Editing a minibinder against a Dactylosporangium siamense protein

The target is an acyl-CoA dehydrogenase/oxidase C-terminal domain-containing protein from Dactylosporangium siamense.

Target sequence: MPLHAALAAESVGVARAALRVTVEHLRTRTQFGVPLATFQALRHRVADLHVQLEQAVSSVWFALDTAGTPEFATAAPLAKLIATEAAYTVTRASIQLLGGIGFTWEHDAHRYLKRATANRLLAGDPVTLRRRLLSRSDL

Starting binder, the first baseline: SREEIRRRFEAAASRALERAGPSSPDEGWEVLREAFLEFLEENGFTPEEILDVAEINFDFYDRVYP

Here is the predicted structure of the unmutated complex.
């Protein structure tokens, strides 16, 4: 599996794990005592993260489906860009969300954020990849 | 099934860690990334299954290196 597609799939895995842990803790904490407005704000933020994660999932699916075709040369780095940004966003947002309800995820969160950050920089940082993708689209 | 895939992958991942004997969580992750890639090459997984294994791998890493 080419490196960009592998990093993209891995990053979705990190993001899915982070969001699952976050939702589990939010559900437990909100079950017994947050104001209604706070509950709705948390649900809205989680829904936005799910949307971004689903966009990343779709981009990885497309890249994997185009393997062995000319489209893969663009689809794989695009999937890597989208998926690593999603993992970074989800892991940071998870820390903020849990911190906002008094749960310090700090001890466990560093492993998630470290992987998301490392993958974001491996095999082309976001600036480098965006430049390469724009250069190809000028064809 | 997803549960069967999990059991198969975690067995392979455990064996990879035992063989490599990593001395840090970072080295452990590199071993598990390689185990992930090898597992996918040995099996004709769909994109959905590939993404499931990716999450399983990170969950395994998180449990082994708390």

Every structure and every effect on binding described here comes from computational prediction rather than measurement.

The binder's Tyr65 makes a backbone hydrogen bond to the target's Arg111. What affinity change is expected with methionine in place of Tyr65?

Result: A decrease. The hydrogen bond survives, as a backbone bond can when the side chain changes, so the contacts do not explain the loss.

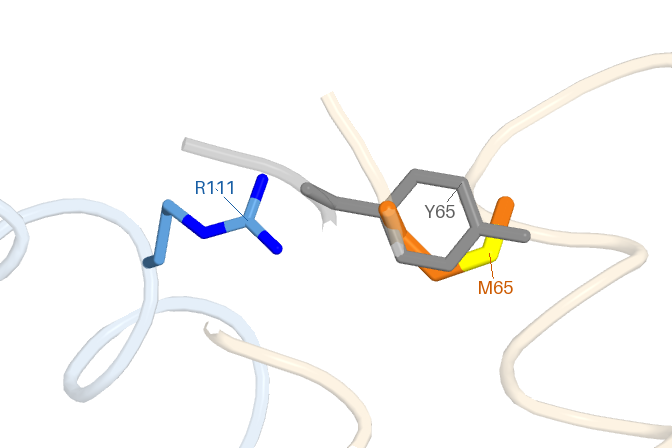
Methionine in place of Tyr65 beside Arg111, with the old side chain gray, the new one orange and target residues blue. Only one of the repeated predictions is pictured each time, with dashes for its possible hydrogen bonds; the text follows the consensus of the predictions, so the two can differ.

The binder's Glu55 rests against the target's Arg16 and forms a salt bridge with Arg20. Does histidine in place of Glu55 give better predicted affinity than the baseline has?

Result: No, far poorer. The binder can no longer be placed reliably. Histidine lacks the negative charge that probably suits this pair of arginines.

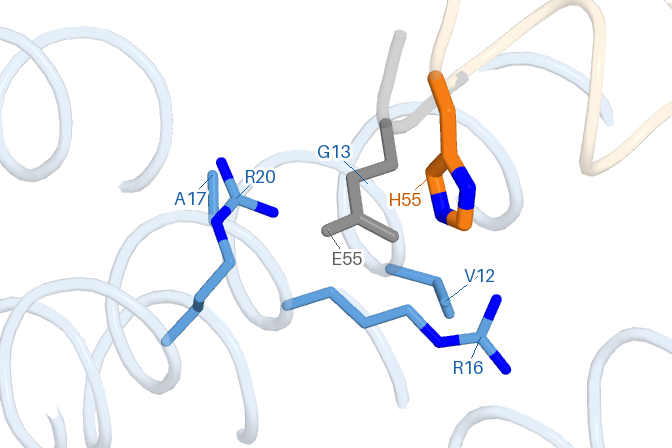
Histidine in place of Glu55, near the target's Arg16 and Arg20.

The binder's Arg33 forms a salt bridge with the target's Glu10 and a hydrogen bond with Asn119, while lying near the like-charged Arg115. Its Leu40 grazes the target's Met1, and its Ala54 grazes the target's Ala9, Glu10 and Gly13. True or false: methionine in place of Arg33, valine in place of Leu40 and leucine in place of Ala54 are together predicted to favor binding.

Result: False; they strongly disfavor it, leaving the binder's position uncertain. Lost polar bonds at 33 or crowding at 54 could be responsible, but this variant cannot separate the edits.

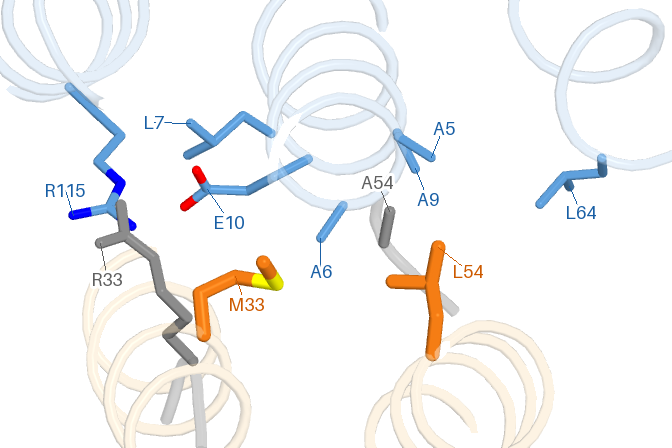
Methionine in place of Arg33 and leucine in place of Ala54, near the target's Ala9, Glu10 and Arg115.

Would alanine in place of Arg33 alone, at the binder's link to the target's Glu10 and Asn119, damage the modelled interface?

Result: Yes, binding likely suffers badly, and no dependable arrangement emerges. Removing the repulsion from the target's Arg115 apparently cannot make up for losing arginine's bonds.

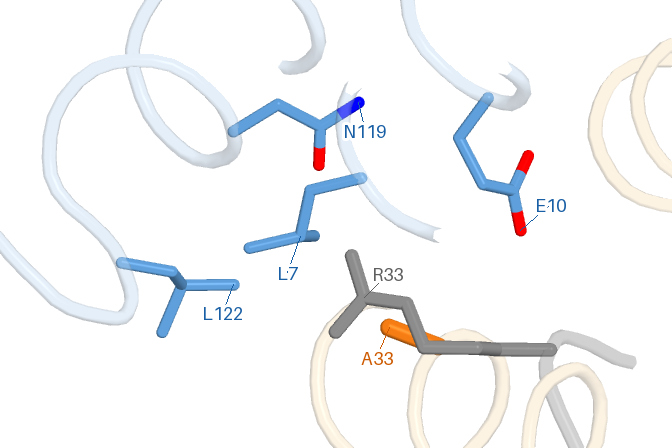
Alanine in place of Arg33, near the target's Glu10 and Asn119.

The binder's Glu38 has no consistent contact with the target. How does glutamine in place of Glu38 rate for predicted binding: helps, hurts or neutral?

Result: Neutral, and the baseline stays. Glutamine also makes no lasting contact, so the charge here probably matters little.

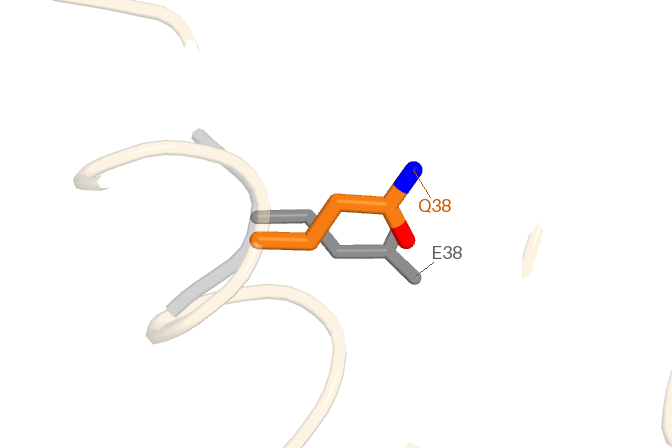
Glutamine in place of Glu38, with no target residue close enough to draw.

The binder's Glu48 lies against the target's Trp61. Its Tyr61 leans on the target's Arg111, to which Tyr65 makes its backbone bond. Does predicted binding get worse or better with alanine in place of Glu48, phenylalanine in place of Tyr61 and proline in place of Tyr65?

Result: Much worse, most likely, with no trustworthy model of the complex. Alanine offers less packing surface, phenylalanine drops a hydroxyl and proline constrains the backbone; any of them could contribute.

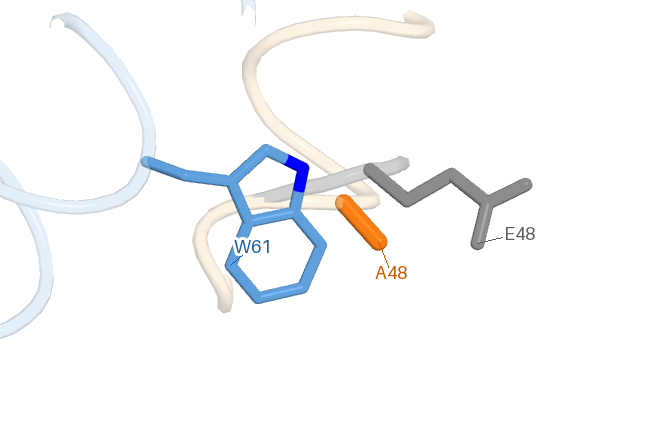
Alanine in place of Glu48, beside the target's Trp61.

What affinity change is expected with histidine in place of the binder's Arg33, the partner of the target's Glu10 and Asn119?

Result: A large decrease, and the docking becomes uncertain. Histidine can form hydrogen bonds, but it is shorter and mostly uncharged, which suggests that polarity alone is insufficient.

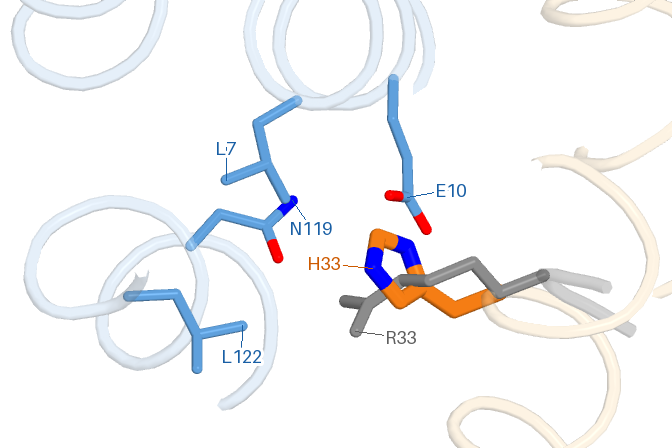
Histidine in place of Arg33, near the target's Glu10 and Asn119.

The binder's Phe58 sits against the target's Val14, Ala17, Tyr112 and Arg115, while Leu40 brushes the target's Met1 and Tyr65 bonds to its Arg111. Do valine in place of Leu40, leucine in place of Phe58 and leucine in place of Tyr65 improve on the baseline's predicted affinity?

Result: No, affinity is poorer. Positions 40 and 65 keep their contacts, but Leu58 misses the target's Arg115. The binder's Asp26 also loses its salt bridge to Arg115, and Glu55 its packing on Arg16, while Phe36 and Leu37 settle on the target's Ala6. No single edit can be blamed.

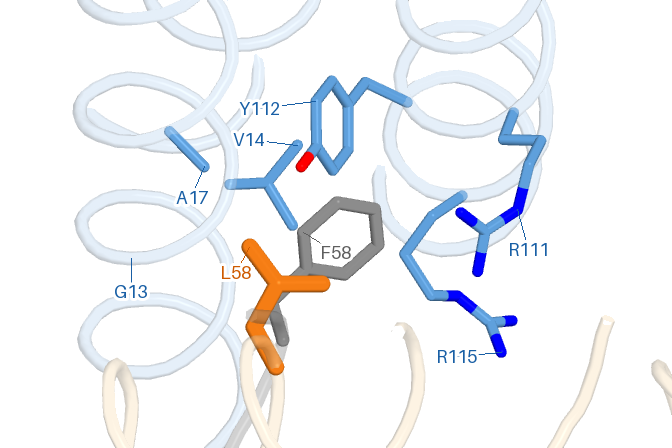
Leucine in place of Phe58, near the target's Val14, Ala17, Tyr112 and Arg115.

True or false: methionine in place of the binder's Glu55, which meets the target's Arg16 and Arg20, is predicted to favor binding.

Result: False; it strongly disfavors binding, and the binder finds no convincing position. Methionine is long enough to pack but cannot form a salt bridge, again pointing to charge.

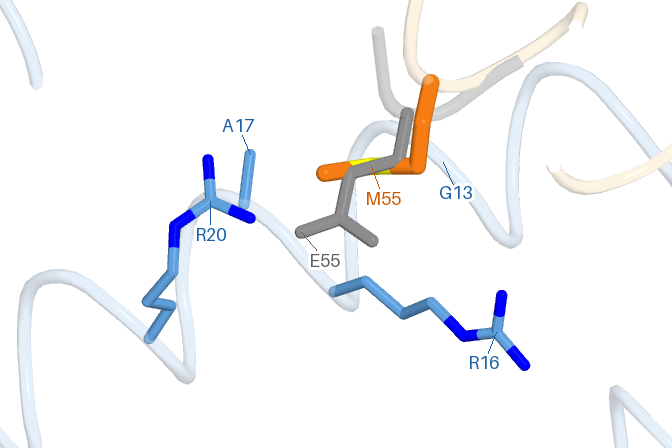
Methionine in place of Glu55, near the target's Arg16 and Arg20.

The binder's Leu51 nestles among the target's Ala9, Val12 and Val60. Would tryptophan in place of Leu51 damage the modelled interface?

Result: Yes, binding likely suffers severely, and the fit cannot be modelled with confidence. The large, rigid ring is probably too much for this small hydrophobic patch.

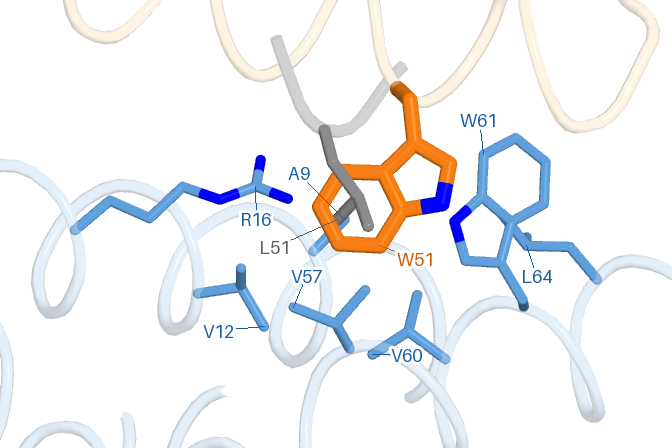
Tryptophan in place of Leu51, among the target's Ala9, Val12 and Val60.

The binder's Asp26 forms salt bridges with the target's Lys114 and Arg115. Glu55 engages the target's Arg16 and Arg20, and Phe58 covers its Val14, Ala17, Tyr112 and Arg115. Are asparagine in place of Asp26, glutamine in place of Glu55 and methionine in place of Phe58 predicted to help, hurt or be neutral?

Result: They hurt. Asn26 manages only a hydrogen bond to the target's Arg115, Gln55 just skims Gly13 and the arginines, and Met58 retains only Val14 and Tyr112. The binder's Ala54 gains packing on the target's Ala9. The lost salt bridges are a plausible cause, though the edits are not separated.

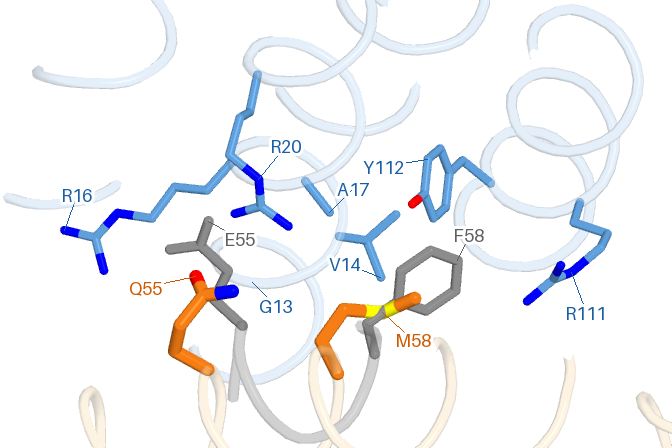
Methionine in place of Phe58 and glutamine in place of Glu55, near the target's Val14, Arg16, Arg20 and Tyr112.

The binder's Pro47 rests on the target's Trp61 and Leu64. Does predicted binding get worse or better with isoleucine in place of Pro47?

Result: Far worse, most likely, with the binder's placement in doubt. Isoleucine is also hydrophobic, so proline's compact ring or its shaping of the helix may be what counts.

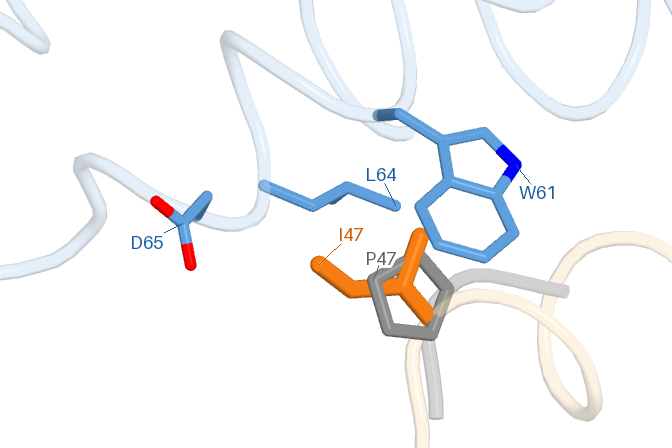
Isoleucine in place of Pro47, beside the target's Trp61 and Leu64.

The binder's Leu37 lightly touches the target's Ala6, Ala54 grazes its Ala9, Glu10 and Gly13, and Asp59 forms a salt bridge with its Arg20. What affinity change is expected with isoleucine in place of Leu37, glycine in place of Ala54 and leucine in place of Asp59?

Result: An increase, and this variant becomes the baseline. Ile37 packs against the target's Met1 and Ala6, Gly54 keeps the same light contacts, and Leu59 trades the salt bridge for a slight touch on Ala17 and Tyr112. The binder's Phe36 now meets the target's Ala6, Glu55 meets Gly13 and Tyr61 hydrogen bonds to Arg115, though Arg33 loses its bond to Asn119. The helices may sit more snugly, but the credit belongs to the edits as a set.

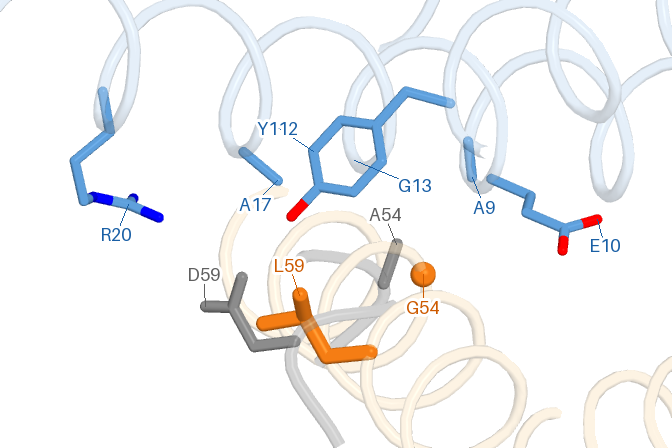
Glycine in place of Ala54 and leucine in place of Asp59, near the target's Gly13, Ala17, Arg20 and Tyr112.

In this baseline, the binder's Leu40 lies against the target's Met1. Does valine in place of Leu40 give better predicted affinity?

Result: Yes, and the edit is carried forward. Valine keeps that contact, and the binder's Arg33 regains its hydrogen bond to the target's Asn119. The smaller side chain may ease the helix into position. Both earlier variants containing it fared worse, but they carried other edits on a different baseline.

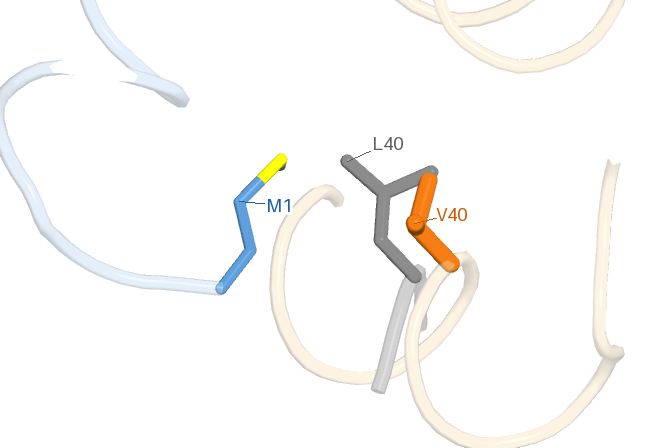
Valine in place of Leu40, beside the target's Met1.

The binder's Arg33 now packs on the target's Leu7 and Glu10 and bonds to Glu10 and Asn119. Glu55 meets the target's Gly13, Arg16 and Arg20, while Tyr65 only brushes its Arg111. True or false: glutamine in place of Arg33, valine in place of Glu55 and methionine in place of Tyr65 are predicted to favor binding.

Result: False; they heavily disfavor it, and no reliable complex emerges. The loss of both charges is a likely reason, although edits at all three positions have been harmful alone.

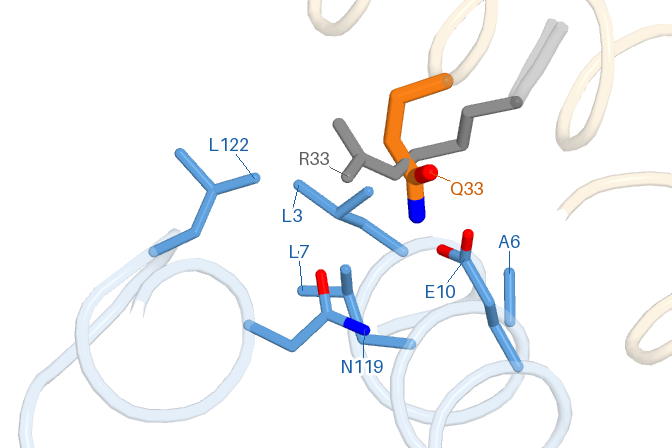
Glutamine in place of Arg33, near the target's Leu7, Glu10 and Asn119.

The binder's Phe58 still covers the target's Val14, Ala17, Tyr112 and Arg115. Would valine in place of Phe58 damage the modelled interface?

Result: No, it likely benefits binding, and it joins the baseline. Val58 packs against the target's Gly13, Val14 and Tyr112. The binder's Trp29 gains a hydrogen bond to the target's Glu10, and Asp62 packs and hydrogen bonds with Tyr112. The binder's Arg33 and Phe36 stop packing on Glu10, as does Glu55 on Gly13. A compact side chain may let its neighbors close in; the longer leucine and methionine were tried only alongside other edits.

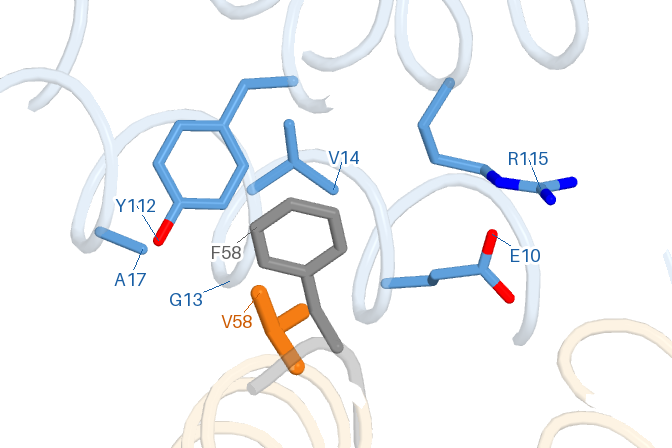
Valine in place of Phe58, near the target's Gly13, Val14 and Tyr112.

The binder's Ile37 sits on the target's Ala6, Pro47 on its Trp61 and Leu64, and Leu51 among its Ala9, Val12 and Val60. Are phenylalanine in place of Ile37, valine in place of Pro47 and methionine in place of Leu51 predicted to help, hurt or be neutral?

Result: They hurt greatly. Phe37 and Val47 keep the same partners, while Met51 exchanges the target's Ala9 for Val57. The binder's Glu48 and Asp52 gain salt bridges to the target's Arg16, but Trp29 loses its bond to Glu10, and Phe36 and Val40 leave Met1. The binder may have shifted, though which edit is responsible is unclear.

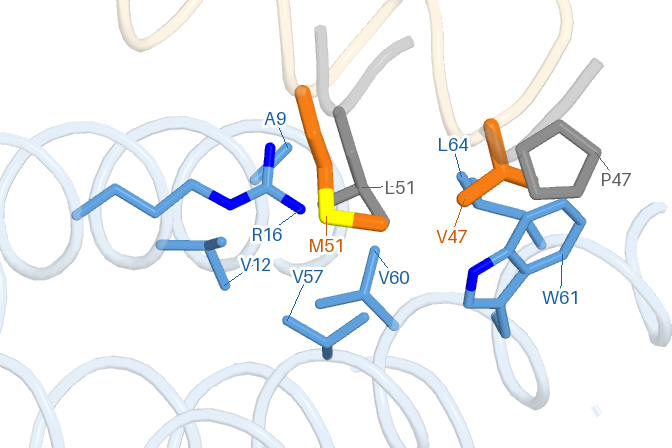
Methionine in place of Leu51 and valine in place of Pro47, near the target's Val12, Val57, Val60, Trp61 and Leu64.

The best design carries isoleucine in place of Leu37, valine in place of Leu40, glycine in place of Ala54, valine in place of Phe58 and leucine in place of Asp59. It is predicted to bind far better than the starting binder, with a confidently modelled interface.

Final binder: SREEIRRRFEAAASRALERAGPSSPDEGWEVLREAFIEFVEENGFTPEEILDVGEINVLFYDRVYP

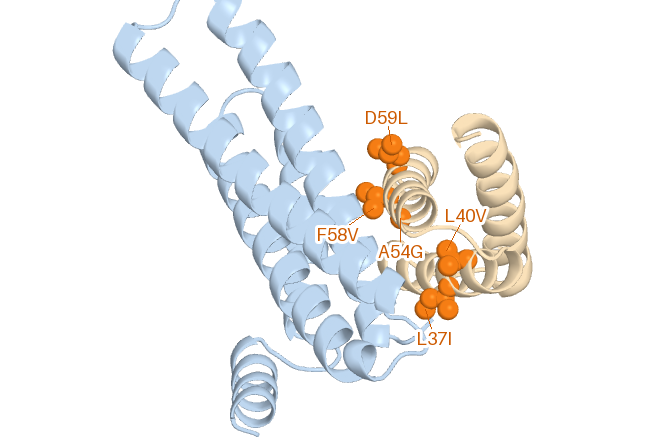
The whole final complex, with the target pale blue, the binder pale orange and side chains that differ from the start as orange spheres.

The predictions favor charged anchors around closely fitted hydrophobic contacts. The binder's position 33 wants arginine for the target's Glu10 and Asn119, and position 55 wants glutamate for the target's Arg16 and Arg20. Proline at 47 suits the target's Trp61 and Leu64, and leucine at 51 suits its Ala9, Val12 and Val60. Valine is favored over leucine at 40 and over phenylalanine at 58. Ile37, Gly54 and Leu59 are supported only as a group.

The binder's Trp29 and Asp62 also carry the modelled interface, though neither was edited, along with Asp26 against the target's Lys114 and Tyr61 and Tyr65 against its Arg111. The predictions argue against neutralizing positions 33 or 55, putting a bulky ring at 51, replacing Pro47 or putting methionine at 65.